Biochemist: The target is a PEGA domain-containing protein from Myxococcota, or one domain of it: MTGKLALASLLLTAACAGPARVRVQFAGAPPEALVTVDDRYIGKLGRLQKAGGIELPEGTHRVTVEAVGFFPHDQLVEVSAEAPPPPVQVELEAIPD

The starting nanobody, numbered sequentially along its chain, is: EVKLVESGGGLVQPGGSLRLSCAASGSTSGIVVRGWYRQTPGKQRDLVADIDSNGYIDYGDSVKGRFTISRDNTKNTVYLQMNSLKPEDTAVYYCYGLIRRAQRYWGQGTQVTVSS

Here is the predicted structure of the unmutated complex.
């Protein structure tokens, strides 16, 4: 596409203006805990911490952290580029035997 | 419902190799982790290796560098290549699959015996 295709420039601008994405970090224990965001499995807690988290679009997200032998954890996380959330810190509590 | 079937166990001399297979059938789309645990009598099952739906792999400390987990998604099968086997690796090896809400599915187990 050359300079005589100014319409393509307008299309590229609109196509590139997707929702803002913000890196959300994770921390806590146990490292094998499964992390789900908006009912979508995203990885194990220890791996997400090592990777520096994941990118999520702005808005409210439901984060679930669960492991066999531990009480599950649910929380809502507000994701904003202007005020990025602190790391999602989860220490699962072991179920007494 | 998910069904897991192991194969490939047996008797092998120290330093030998075995390859375990775990075929999954049924409603497998919800499985987010697949792998292997092993158990000796009177002990809890220990992680050997697993692989998650993102392709990340974890190994138990005692098998790192000797065992390799892999998968073939077209056959819905996970493999465990076990090299440099030691008598300490003698155990029943269980294939497992894990879905959300910490629900696990287990295979029947396959015996691996490492002995002279």
């Amino acid at each position: 596409m050359t300079g005589k295709l100014a319409l393509a420039s307008l299309l590229l601008t609109a196509a590139c203006a997707g929702p803002a994405r913000v890196r959300v970090q994770f921390a806590g224990a146990p490292p094998e805990a499964l992390v789900t965001v908006d009912d979508r499995y995203i990885g194990k807690l220890g791996r997400l911490q090592k990777a520096g988290g994941i990118e999520l679009p702005e808005g409210t997200h439901r984060v679930t952290v669960e492991a066999v032998g531990f009480f599950p954890h649910d929380q809502l996380v507000e994701v904003s580029a202007e005020a990025p959330p602190p790391p999602v810190q989860v220490e699962l509590e072991a179920i007494p035997d | 419902e998910v069904k897991l079937v192991e194969s490939g166990g047996g008797l092998v001399q120290p330093g030998g190799s075995l390859r375990l297979s775990c075929a999954a059938s049924g409603s497998t789309s919800g499985i987010v982790v697949r792998g292997w645990y092993r158990q000796t009598p009177g002990k809890q099952r220990d992680l050997v290796a697993d692989i998650d739906s993102n392709g990340y792999i974890d190994y138990g400390d005692s098998v790192k560098g000797r065992f390799t987990i892999s998968r073939d998604n077209t056959k819905n099968t996970v493999y465990l290549q076990m090299n440099s086997l030691k008598p300490e690796d003698t155990a029943v090896y269980y294939c497992y699959g894990l879905i959300r809400r910490a629900q696990r599915y287990w295979g029947q187990g396959t015996q691996v015996t490492v002995s002279s």

Structural biologist: All the structures and shifts in binding here are computed, not measured.

Biochemist: The first mutant combines V33I in CDR1 with Y56N in CDR2. V33 grazes the target's L34 and Y41, and Y56 rests against its R47. What happens?

Structural biologist: It is a far poorer predicted binder, with no reliable pose. Crowding at 33 or lost packing at 56 could be responsible, but the two can't be separated.

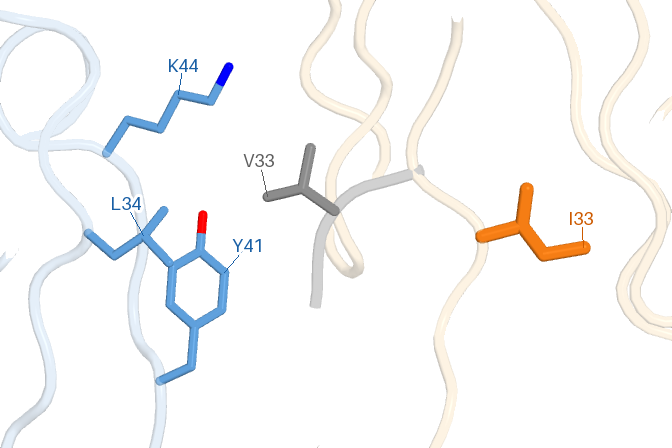
V33I laid onto the earlier pose near target L34, Y41 and K44, with the old side chain gray, the new orange and target residues blue. Throughout, dashed lines are the polar contacts of just the one model drawn; a bond that most other predictions lack is treated as absent in the text.

Biochemist: So the starting design remains our template. What about S53P, where the CDR2 serine just brushes target Y41?

Structural biologist: It is expected to hurt. The placement becomes uncertain, perhaps because proline constrains the backbone between the binder's D52 and N54, which both hydrogen-bond to the target.

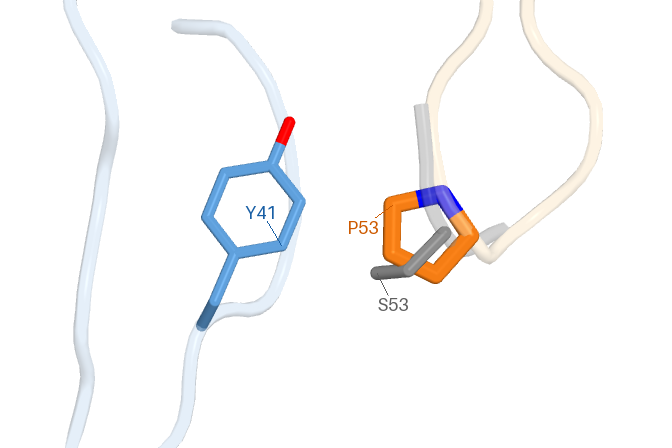
S53P laid onto the earlier pose beside target Y41.

Biochemist: D50, also in CDR2, forms a salt bridge with target K44. How does D50S do?

Structural biologist: It comes out behind in the prediction, without a dependable pose. Serine is polar but presumably can't replace a negative charge facing lysine.

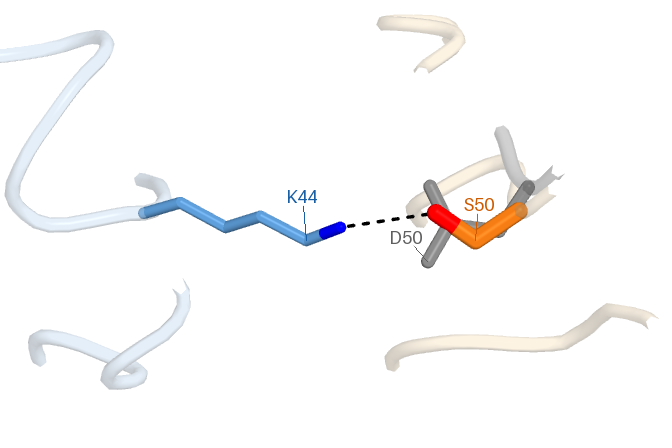
D50S with target K44.

Biochemist: And D52Y? That aspartate lies against target Y41 and hydrogen-bonds to it.

Structural biologist: A large predicted loss. No convincing complex emerges, and I suspect the ring is too bulky for a spot that suits a short polar group.

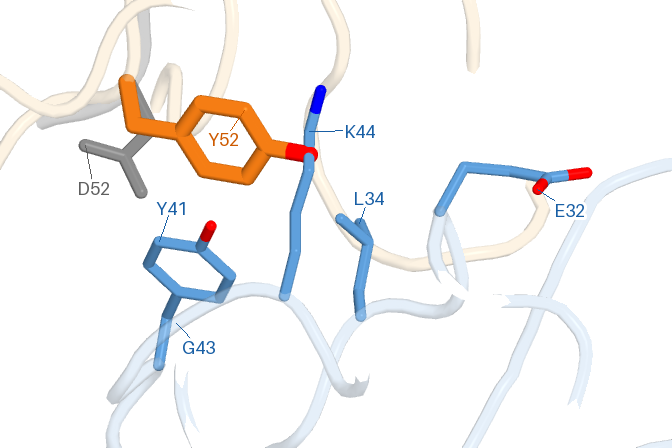
D52Y laid onto the earlier pose among target E32, L34, Y41, G43 and K44.

Biochemist: D50G removes the side chain that pairs with target K44. What follows?

Structural biologist: It is predicted to diminish binding sharply, leaving the pose unresolved. Glycine gives up the charge, as serine does, and may also loosen the backbone.

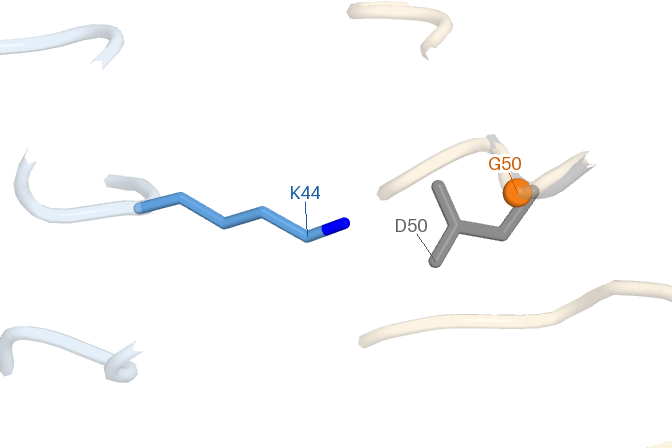
D50G laid onto the earlier pose near target K44.

Biochemist: What if D52F replaces the aspartate bonded to target Y41?

Structural biologist: That falls far behind in the prediction, again with no trustworthy pose. Phenylalanine is nearly as bulky as tyrosine and can't make that hydrogen bond.

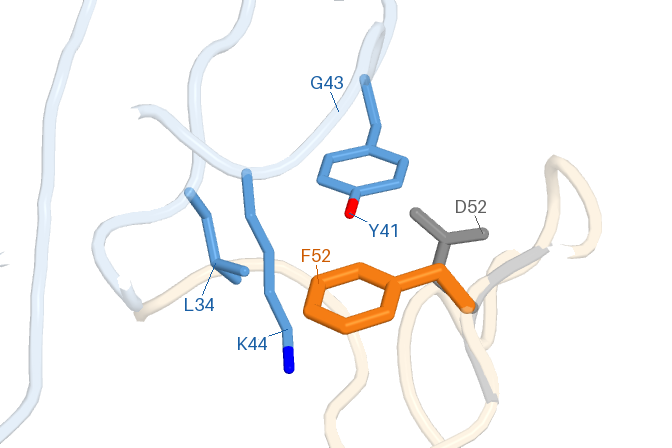
D52F laid onto the earlier pose among target L34, Y41, G43 and K44.

Biochemist: In CDR3, R100 only skims target D39. What does R100D do?

Structural biologist: Predicted binding is about the same, so the template stays. The aspartate skims D39 too, a contact apparently too slight for charge to matter.

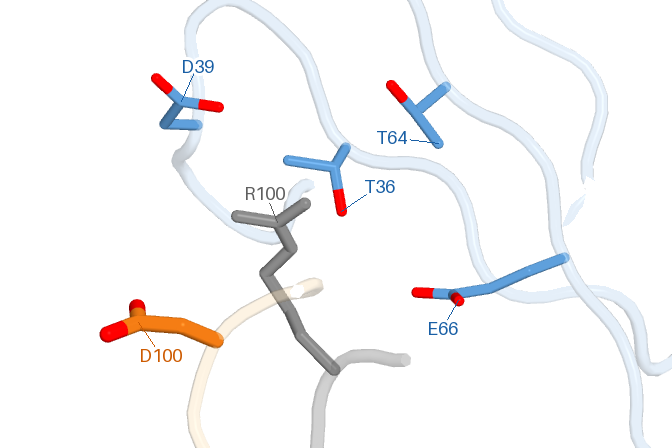
R100D with target T36, D39, T64 and E66.

Biochemist: Next is D58Q in CDR2, where the aspartate makes salt bridges to target K44 and R47.

Structural biologist: It is expected to hurt badly. The model finds no secure placement, plausibly because nothing compensates for the acid lost beside those basic residues.

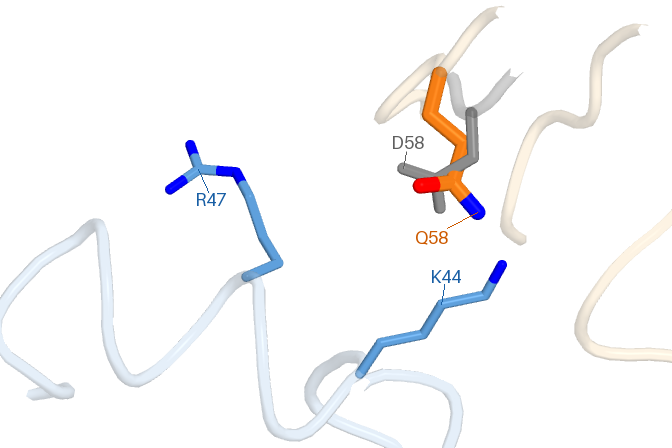
D58Q with target K44 and R47.

Biochemist: How about S53N, at the serine that brushes target Y41?

Structural biologist: The prediction is level, and we keep the template. Asparagine makes no lasting target contact, though the binder's R100 gains a hydrogen bond to the backbone of target D39. Position 53 seems to matter more for loop shape than for contact.

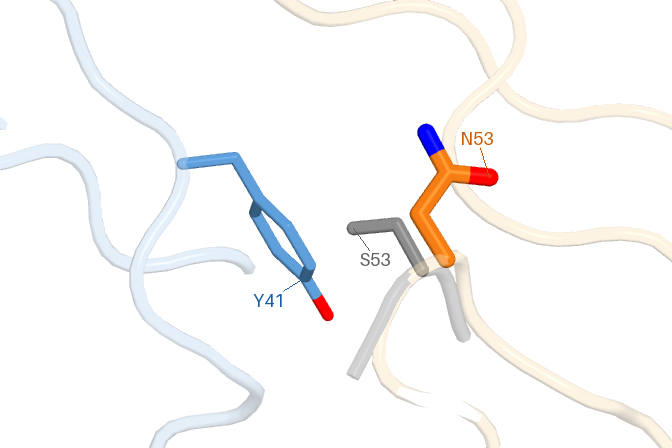
S53N beside target Y41.

Biochemist: And R100Q, replacing the arginine at the fringe of target D39?

Structural biologist: Again no real predicted difference, so it isn't kept. Glutamine has no steady partner, which fits a peripheral position.

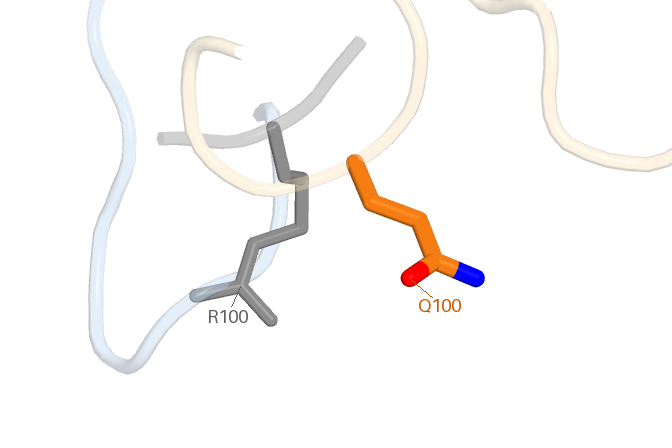
R100Q, with the old binder laid onto the new pose and no target residue close enough to draw.

Biochemist: R104 in CDR3 makes only glancing contact with target V68. What comes of R104Y?

Structural biologist: It is a better predicted binder and becomes the template. Tyrosine packs against target E66 and V68 and hydrogen-bonds to E66, so a ring with a polar tip probably suits this mixed surface. Elsewhere, the binder's D52 settles against target K44, while D58 meets target E32 and loses its bridge to R47.

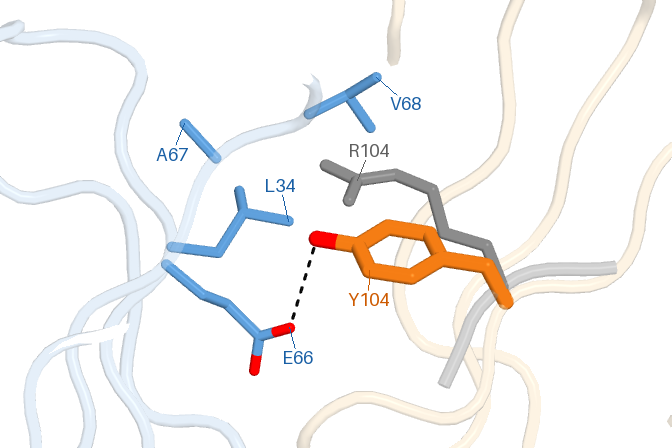
R104Y near target L34, E66, A67 and V68, with the old binder laid onto the new pose.

Biochemist: On that template, what does Y56I do to the tyrosine resting on target R47?

Structural biologist: It brings a predicted loss. Isoleucine still packs against R47, and the binder's D58 regains its bridge there, but the packing just gained by D52 and D58 disappears. A branched hydrocarbon may be a poorer partner for arginine than an aromatic ring.

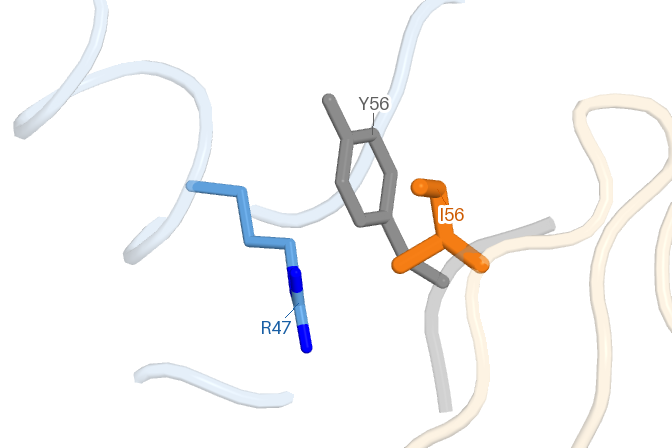
Y56I with target R47.

Biochemist: Now Y56D with D58F. Y56 lies on target R47, while D58 packs against target E32 and K44 and forms a salt bridge with K44.

Structural biologist: The pair is predicted to boost binding greatly, giving a new template. D56 keeps the R47 packing and adds a salt bridge to it, plus a backbone hydrogen bond to K44. F58 covers E32 and K44, and the binder's D52 switches from packing on K44 to a salt bridge. Unlike D58Q, this keeps an acid nearby and adds a ring, which may explain the difference, though neither change can be credited alone.

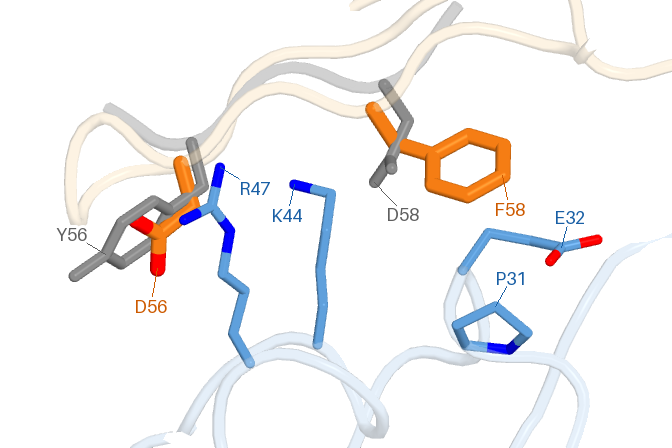
Y56D and D58F with target P31, E32, K44 and R47.

Biochemist: L98 in CDR3 now sits in light contact with target L34, Y41 and E66. What about L98F?

Structural biologist: It comes out ahead in the prediction and is carried forward. Phenylalanine packs against those same residues, probably filling space that leucine leaves open, although the binder's R101 slips off target T36.

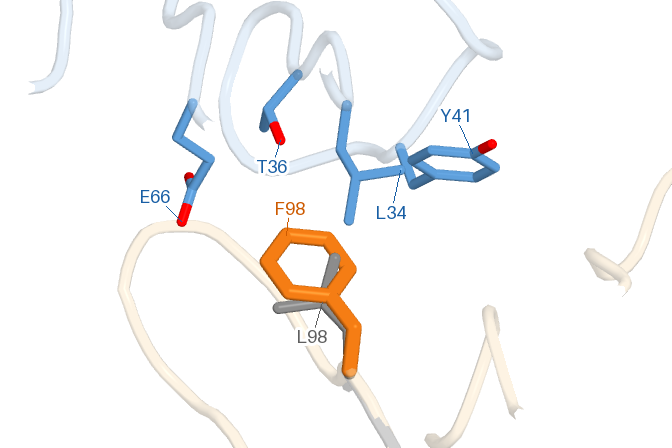
L98F with target L34, T36, Y41 and E66.

Biochemist: A102 in CDR3 makes a backbone hydrogen bond to target E66. How does A102D fare?

Structural biologist: Predicted binding hardly moves, and the template stands. The backbone bond survives, but the new acid sits close to E66. That repulsion may be offset by the binder's R101, which regains target T36 and hydrogen-bonds to T64.

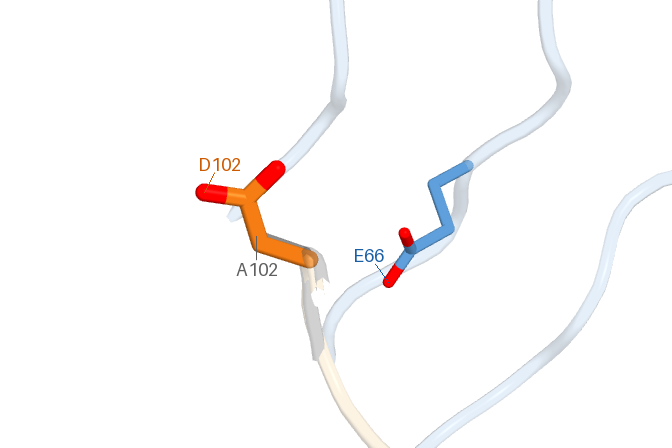
A102D with target E66.

Biochemist: Then D50I with D56L. Both aspartates pair with target K44 in this template. D56 also makes a backbone bond to K44, and both packs and pairs with R47.

Structural biologist: This is a much poorer predicted binder, with no credible pose. Hydrocarbons likely leave the basic patch short of partners, though I can't apportion the loss.

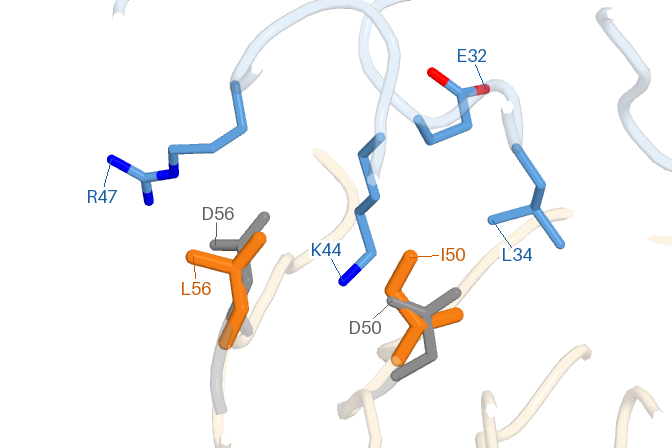
D50I and D56L laid onto the earlier pose among target E32, L34, K44 and R47.

Biochemist: V33 now packs against target L34 and Y41. What does V33T give?

Structural biologist: It is expected to hurt. Threonine only grazes them. Its shape resembles valine's, so the likely cost is a hydroxyl in a hydrophobic contact.

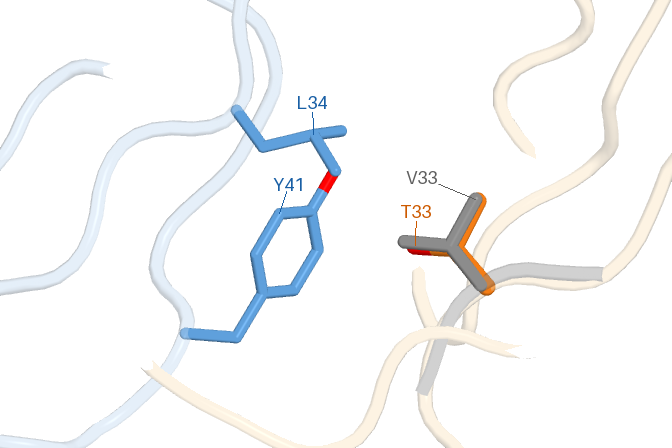
V33T with target L34 and Y41.

Biochemist: What about D52W with R101W? D52 packs and hydrogen-bonds with target Y41 and pairs with K44. R101, in CDR3, forms a salt bridge with target D39 and lies against T64 and the like-charged R62.

Structural biologist: A heavy predicted loss, with the pose left uncertain. That fits the other rings at 52, so it says little about R101W itself.

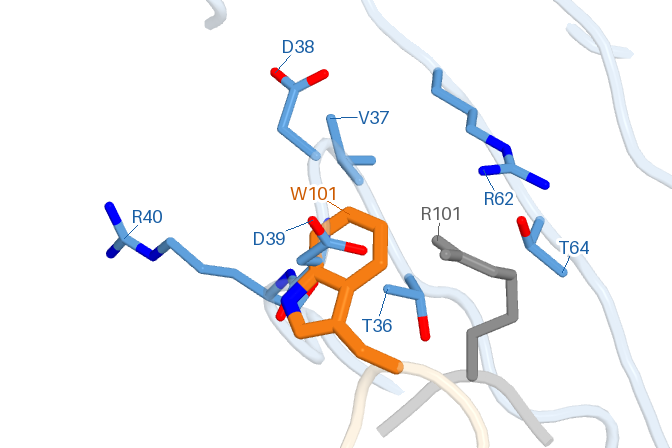
R101W laid onto the earlier pose near target T36, D39, R62, T64 and their neighbors.

Biochemist: Which design is best overall?

Structural biologist: The one carrying R104Y, Y56D, D58F and L98F. It is a far better predicted binder than the start, with a confidently modelled interface: EVKLVESGGGLVQPGGSLRLSCAASGSTSGIVVRGWYRQTPGKQRDLVADIDSNGDIFYGDSVKGRFTISRDNTKNTVYLQMNSLKPEDTAVYYCYGFIRRAQYYWGQGTQVTVSS

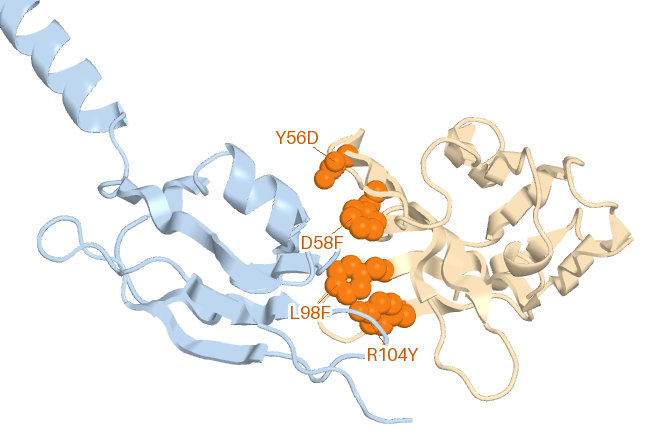
The final complex, target pale blue and binder pale orange, with side chains that differ from the start as orange spheres.

Biochemist: So what does this target want from a binder?

Structural biologist: The predictions favor short acids at binder positions 50, 52 and 56, facing target K44 and R47, with D52 also bonding to Y41. Alongside D56, they favor phenylalanine at 58, over target P31, E32 and K44. Target L34 and Y41 suit hydrophobic partners, valine at 33 and phenylalanine at 98, while E66 and V68 suit tyrosine at 104. Positions 100 and 102 tolerate the changes tried, as 53 does asparagine. The predictions argue against rings at 52, proline at 53, threonine at 33, isoleucine at 56, and removing acids from around K44 and R47 without compensation.